Mutating a minibinder against a bacterial DUF4298 domain-containing protein

The site on this bacterial DUF4298 domain-containing protein mixes charged, aromatic and aliphatic side chains. Covering such a surface poses a chemical problem: nonpolar groups shed their water readily, whereas charged groups pay a price for losing it. All structures and binding outcomes described here come from computation, not experiment.

Target sequence: MKVLDKLKLLKEAYSDEVELDRVLGKLLDIVLSQYRLRLERYNEELQKFEARYGMKSDEFYRRFEAGELGDAMDFFEWAGLYELRLDILEKIHRLESAS

Starting binder sequence: SGNLDEKAFVKNIKEIFALDQFSKYPKKEIAKILSKLNGLLDAVYKAYGPDALKKIENEDVGFAFARGLAMQRKMIRLLKQ

In silico complex, binder last:
């Protein structure tokens, strides 16, 4: 059963589109909560690198992208986490803006 | 084009990451490891497309992919030295 078929069945099951809108809004709230938990974990891991190197992640990433930093393995892990954080923030923003 | 075996991908990336101290390996060995890593990363791109990092919803797969990309860059740099 495809997503559009499931949505059609949900629309048919609810006689009032206002009630369906409320239910779909709660589903989106669940998704948003999951994204925020993921952001929290990313922030925790980034803070470990920040404490270890005495540098905020925004500054690190700017310097890393500019080629100003060495080849420590930690720097490639740190950059990967930073990019994941950027992606989840974009997803959160899209959901918050749609509300 | 095929589906990604997500558990195998995460396991294989963790095994490469556990090899730590890549700079101590001969360049010939680093090239072999990079070849394996490239195959793993290519499977992700085939499954998710060029924007794979944005499309991966499994958190463990996303972490493994991001770390794999960073490791790929490091190994390429070591081979150029």
């Amino acid at each position: 059963m495809k997503v559009l078929d499931k949505l059609k069945l949900l629309k048919e099951a609810y006689s009032d589109e206002v009630e369906l809108d409320r239910v779909l809004g709660k589903l989106l709230d669940i998704v948003l909560s999951q994204y925020r938990l993921r952001l929290e974990r990313y922030n925790e891991e980034l803070q470990k690198f920040e404490a270890r190197y005495g540098m905020k992640s925004d500054e690190f990433y700017r310097r890393f992208e500019a080629g100003e930093l060495g080849d420590a393995m930690d720097f490639f892990e740190w950059a990967g986490l930073y990019e994941l954080r950027l992606d989840i923030l974009e997803k959160i923003h899209r959901l918050e803006s749609a509300s | 084009s095929g589906n990604l075996d997500e558990k195998a991908f995460v396991k294989n990336i963790k095994e490469i990451f556990a090899l730590d101290q890549f700079s101590k390996y001969p360049k010939k060995e680093i090239a072999k490891i990079l070849s394996k890593l490239n195959g793993l990363l290519d499977a992700v791109y085939k499954a998710y497309g060029p924007d794979a990092l944005k499309k991966i919803e499994n958190e463990d797969v996303g972490f493994a992919f991001a770390r794999g990309l960073a490791m790929q860059r490091k190994m390429i740099r070591l081979l150029k030295q």

This 81-residue minibinder has no reliably predicted pose on the target. It serves as the current lead until a design improves on it. Mutations always refer to the binder, and target residues are marked as such.

1. F17R leaves predicted affinity about the same. An aromatic ring in helix 1 becomes a positive side chain, but neither version docks convincingly, and the starting design remains the current lead.

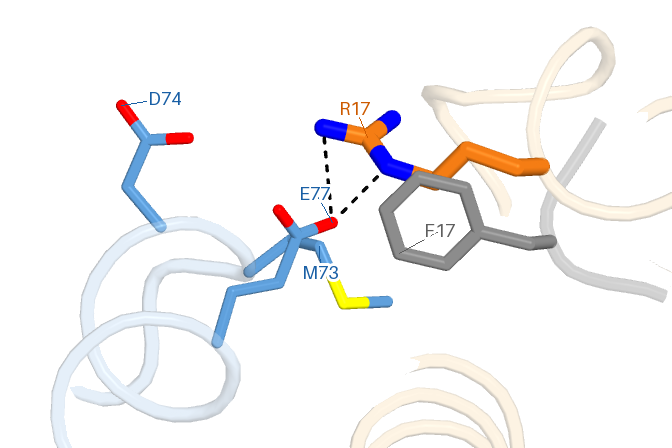
F17R near target M73, D74 and E77, with the old side chain gray, the new one orange and target residues blue. These views use one predicted model apiece and draw its polar contacts as dashes; only those that persist from model to model count as bonds in the text.

2. K74R makes little difference to the modelled interaction. The mutation keeps a positive charge in helix 3, and the pose stays uncertain.

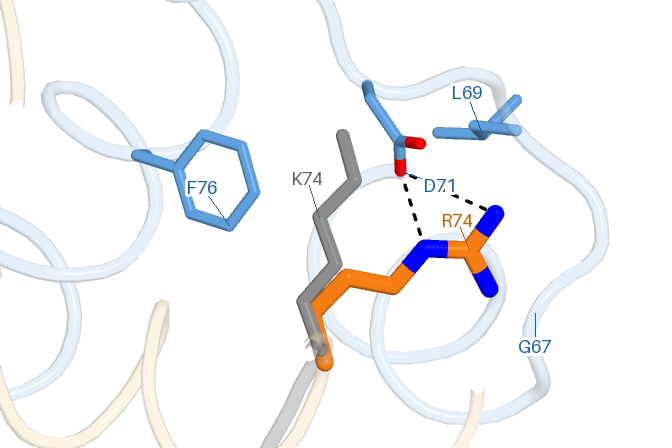
K74R near target L69, D71 and F76, with the old binder overlaid on the new pose.

3. D20L/R73I is a poorer predicted binder. Charged residues in a loop and in helix 3 both turn hydrophobic. Without a dependable pose, there are no contacts to explain the loss.

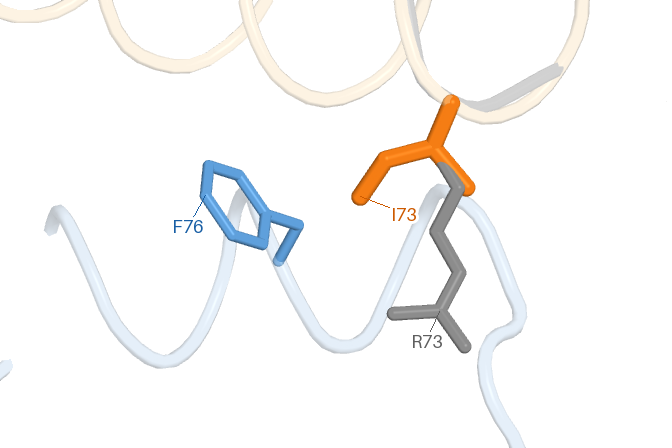
R73I near target F76, with the old binder overlaid on the new pose.

4. With F63W/A66V, predicted affinity hardly moves. Both helix 3 side chains grow while staying hydrophobic, and the binder's placement is still unresolved.

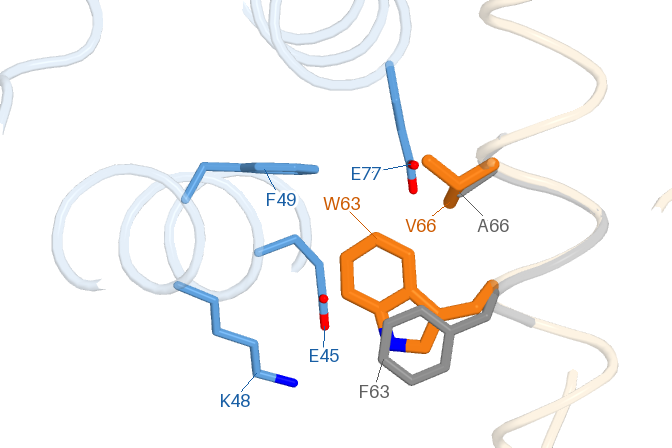
F63W/A66V near target E45, K48, F49 and E77, with the old binder overlaid.

5. E59N is predicted to destabilize the complex. This helix 3 side chain becomes both shorter and neutral, and the uncertain structure cannot show which matters.

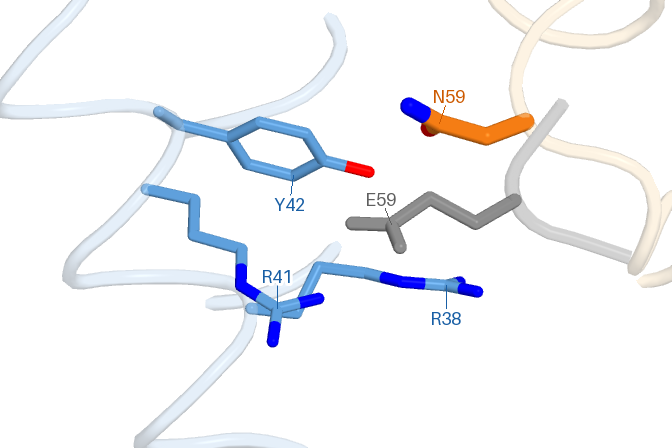
E59N near target R38, R41 and Y42.

6. K54E/K74R is predicted to bind about as well as the current lead. A charge reversal in a loop accompanies the conservative mutation of design 2, again without a settled pose.

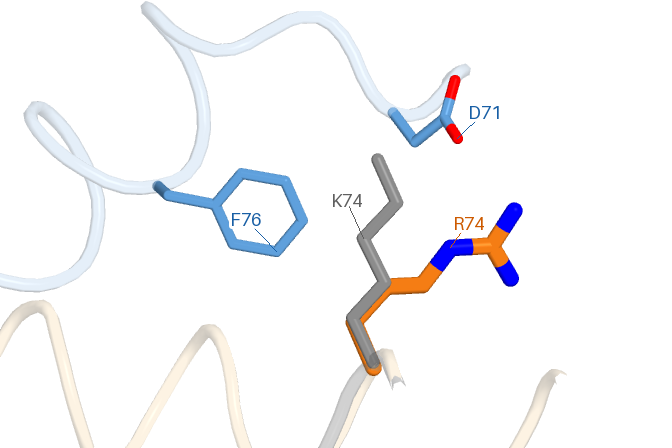
K74R near target D71 and F76, with the old binder overlaid.

7. E59Q lowers predicted affinity. Glutamine keeps the length of glutamate but lacks its charge. Since both amides fare worse, the negative charge probably matters, although no trustworthy pose reveals a partner.

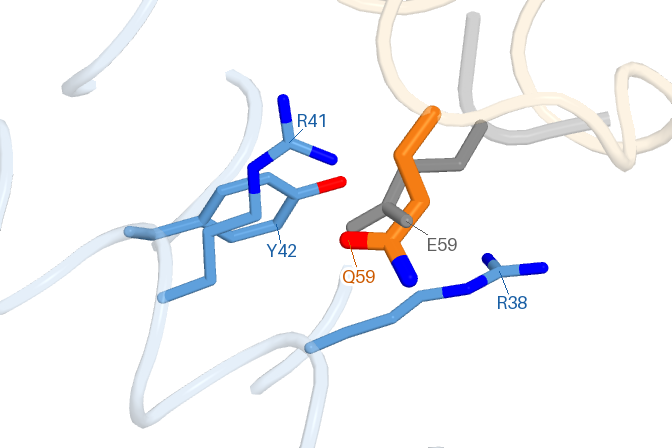
E59Q near target R38, R41 and Y42.

8. With R73V/K74R, the modelled interaction gets weaker. K74R alone is neutral, so suspicion falls on trading R73 for a small hydrophobic residue. That inference fits design 3, but has no reliable contacts behind it.

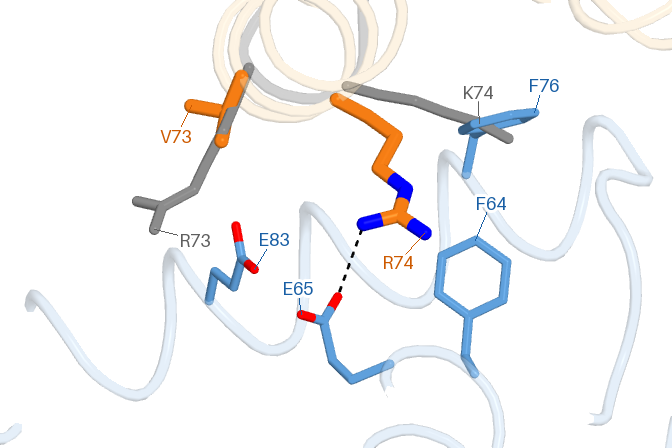
R73V/K74R near target F64, E65, F76 and E83, with the old binder overlaid.

9. F17L/E57Y gives a poorer predicted binder. Helix 1 loses an aromatic ring, while a loop gains one in place of an acid. The pose is undetermined, and the two effects cannot be separated.

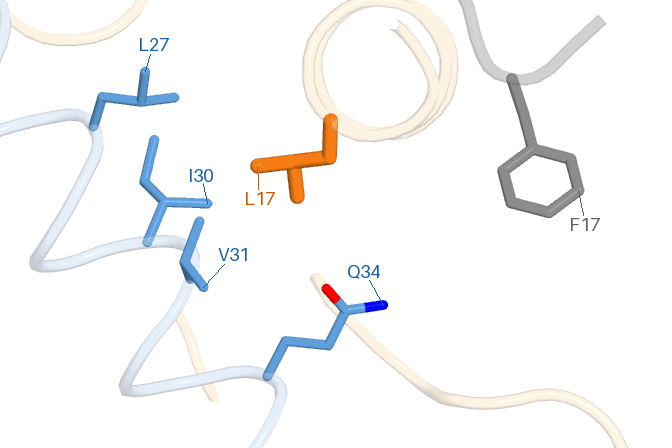
F17L near target L27, I30, V31 and Q34, with the old binder overlaid.

10. For F17S/A70E, predicted affinity is lower. Nonpolar residues in helices 1 and 3 give way to a small hydroxyl side chain and an acid. No credible docking shows which is responsible.

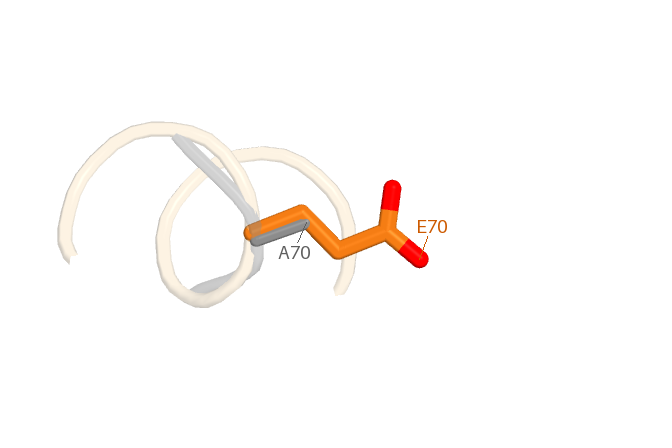
A70E with the old binder overlaid and no target residue close enough to draw.

11. L53S/A70N weakens the modelled interaction. Both mutations add polarity, in a loop and in helix 3, but the pose is too doubtful to explain the result. The starting design is still the current lead.

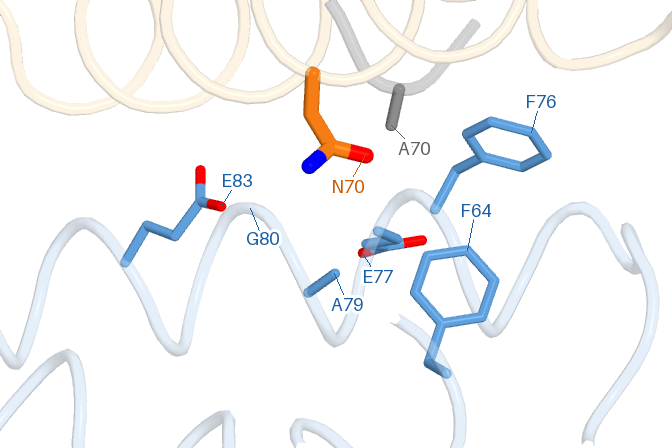
A70N near target F64, F76, A79 and E83.

12. F63R raises predicted affinity greatly and becomes the current lead. The binder now takes a well-defined pose, in which R63 on helix 3 forms salt bridges with target E45 and E77 and rests against target L84. Arginine offers a hydrocarbon stem for packing and a positive tip for pairing with acids. Phenylalanine and the tryptophan of design 4 lack that charge, which probably explains the difference.

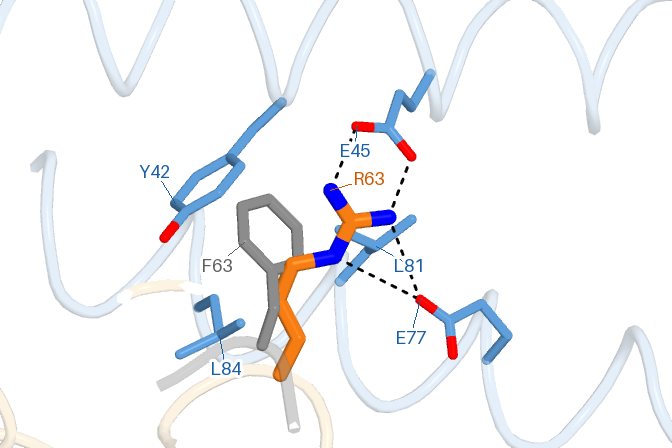
F63R among target Y42, E45, E77, L81 and L84.

13. F22Y/A66G is a far poorer predicted binder, and the defined pose is lost. In the current lead, loop residue F22 lies against target D71 and F76, with a backbone hydrogen bond to that aspartate, while A66 fits against target G80 and L84. Tyrosine adds a hydroxyl that may be hard to bury, and glycine removes a methyl and tends to loosen helices. Either could be responsible, and neither is kept.

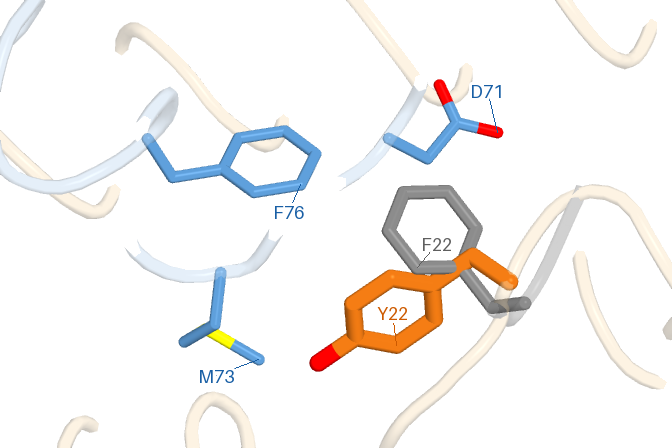
F22Y near target D71, M73 and F76.

14. D20G/R67I is predicted to stabilize the complex, and both mutations carry forward. Loop residue D20 has no consistent target contact, while G20 just brushes target M73. In helix 3, I67 keeps the packing of R67 against target F76 and E77 but gives up the salt bridge to the latter. Binder Q21 and K74 gain contacts with target D71, including a hydrogen bond from Q21, as binder F17, F22 and L53 lose some packing. Removing an acid near an acidic surface may help, as may placing isoleucine against an aromatic ring, but neither is tested alone.

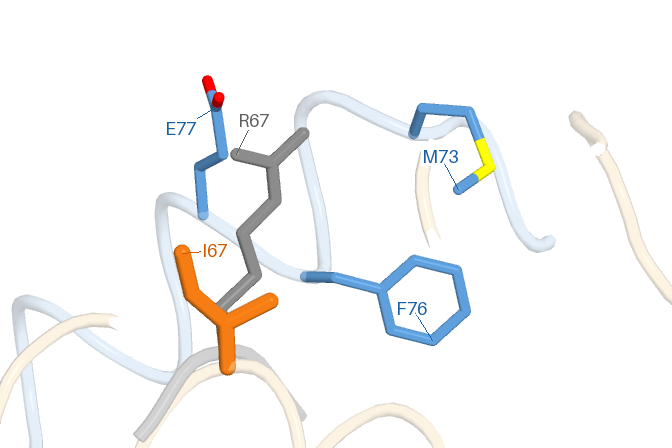
R67I near target M73, F76 and E77.

15. With F17L/G20A, the modelled interaction gets stronger, making this the current lead. F17 contacts target M73 and E77, and L17 also reaches target F76. Where G20 only grazes target M73, A20 sits against both it and target F76. Binder K74 gains target F64, though Q21 loses its hydrogen bond and A70 eases away from target F76. Together the mutations seem to cover the hydrophobic patch better. F17L also appears in the weaker design 9, so the accompanying mutation or an established pose may be decisive.

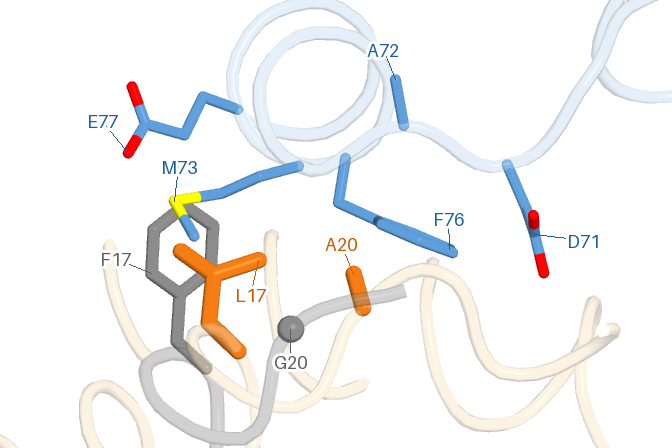
F17L/G20A near target D71, A72, M73, F76 and E77.

16. A70S/K74S leaves predicted affinity essentially unchanged and is not kept. A70 lightly touches target F76 and A79, and serine adds only glancing contacts with target F64 and E65. S74 retains the lysine's contact with target F76 but loses target F64 and D71. A new hydrogen bond from binder R77 to the backbone of target F64 may offset that loss.

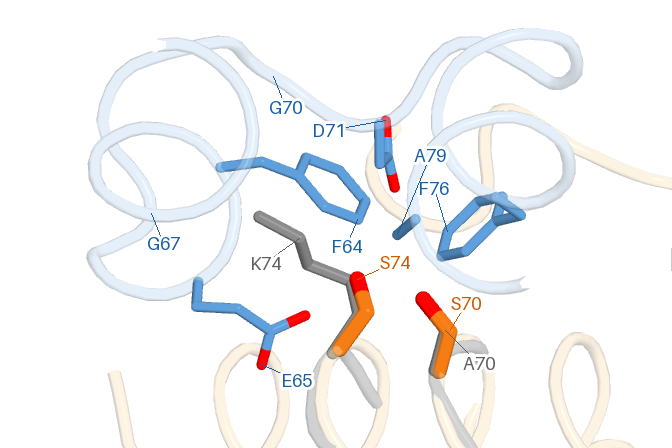
A70S/K74S near target F64, E65, D71, F76 and A79.

17. Q21Y/R73F is predicted to destabilize the complex, so the current lead stands. Q21 lies against target D71, whereas Y21 makes a backbone-to-backbone hydrogen bond with it and leans on target A72. F73 packs against target F64 and E65 but cannot make the salt bridges of R73 to target E65 and E83. Smaller contact shifts occur at binder A70 and K74. The lost charge pairing is a plausible cause, consistent with designs 3 and 8, although R73 is never mutated alone.

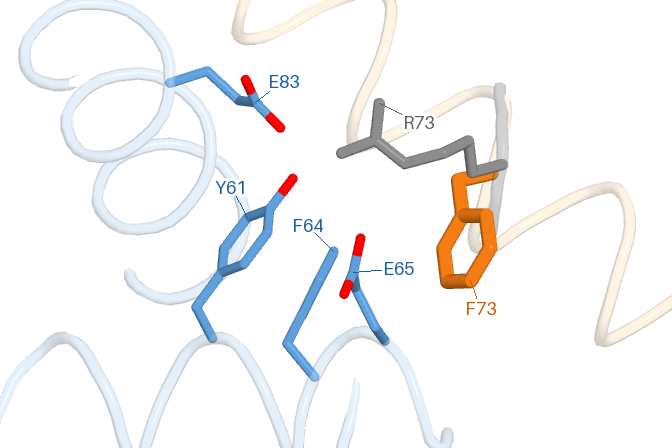
R73F near target Y61, F64, E65 and E83.

18. K54N/R77L is about as good a predicted binder as the current lead, which stays. N54 exchanges the lysine's salt bridge to target E90 for a hydrogen bond to target D87, keeping the backbone hydrogen bond to target K91. R77 hydrogen bonds to the backbone of target E65, while L77 merely skims target E65 and G67. The new bond, and added packing of binder L53 against target D87, may balance these losses.

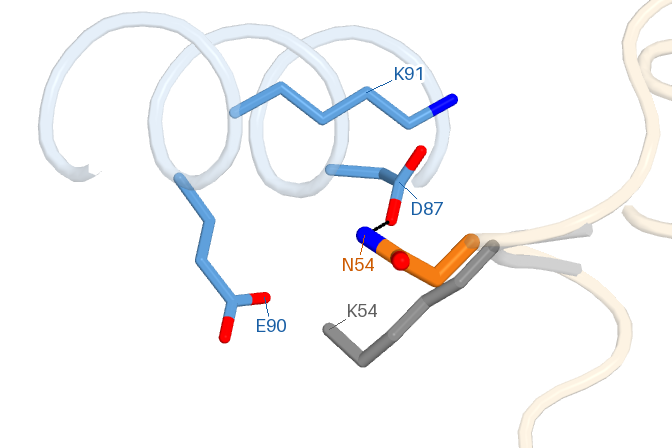
K54N near target D87, E90 and K91.

The best design overall is design 15, which differs from the start by F17L/D20A/F63R/R67I. Its predicted affinity is far higher, and its interface is confidently modelled.

Final binder sequence: SGNLDEKAFVKNIKEILALAQFSKYPKKEIAKILSKLNGLLDAVYKAYGPDALKKIENEDVGRAFAIGLAMQRKMIRLLKQ

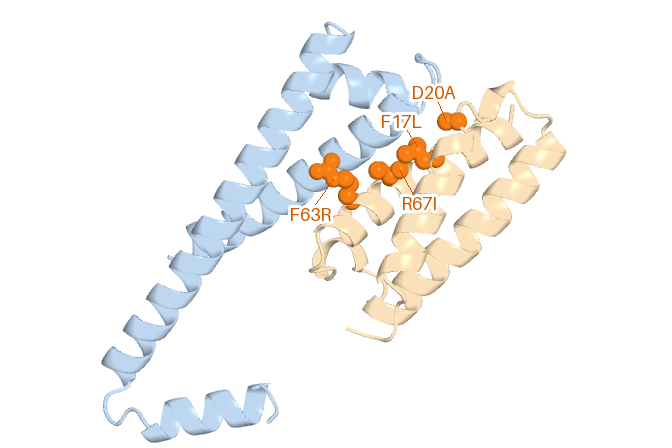
The final complex, with the target pale blue, the binder pale orange and side chains that differ from the start as orange spheres.

The predictions favor a helix 3 that complements the target's charges. The clearest case is arginine at binder position 63, which in the final model pairs with target E45 and lies against target L84. An acid at position 59 meets target R38 and R41, and arginine at 73 meets target E65 and E83.

They also favor close nonpolar packing around target M73 and F76, supplied by binder L17, A20, F22, I67 and M71, with a small alanine at 66 against target G80 and L84. Binder F22 and S23 add hydrogen bonds to target D71. Positions 54, 74 and 77 appear more tolerant.

The models argue against neutralizing binder E59 or leaving an aromatic residue at 63. On the weaker evidence of paired mutations, they also discourage hydrophobic replacements for R73, glutamate or asparagine at 70, and the combination F22Y/A66G.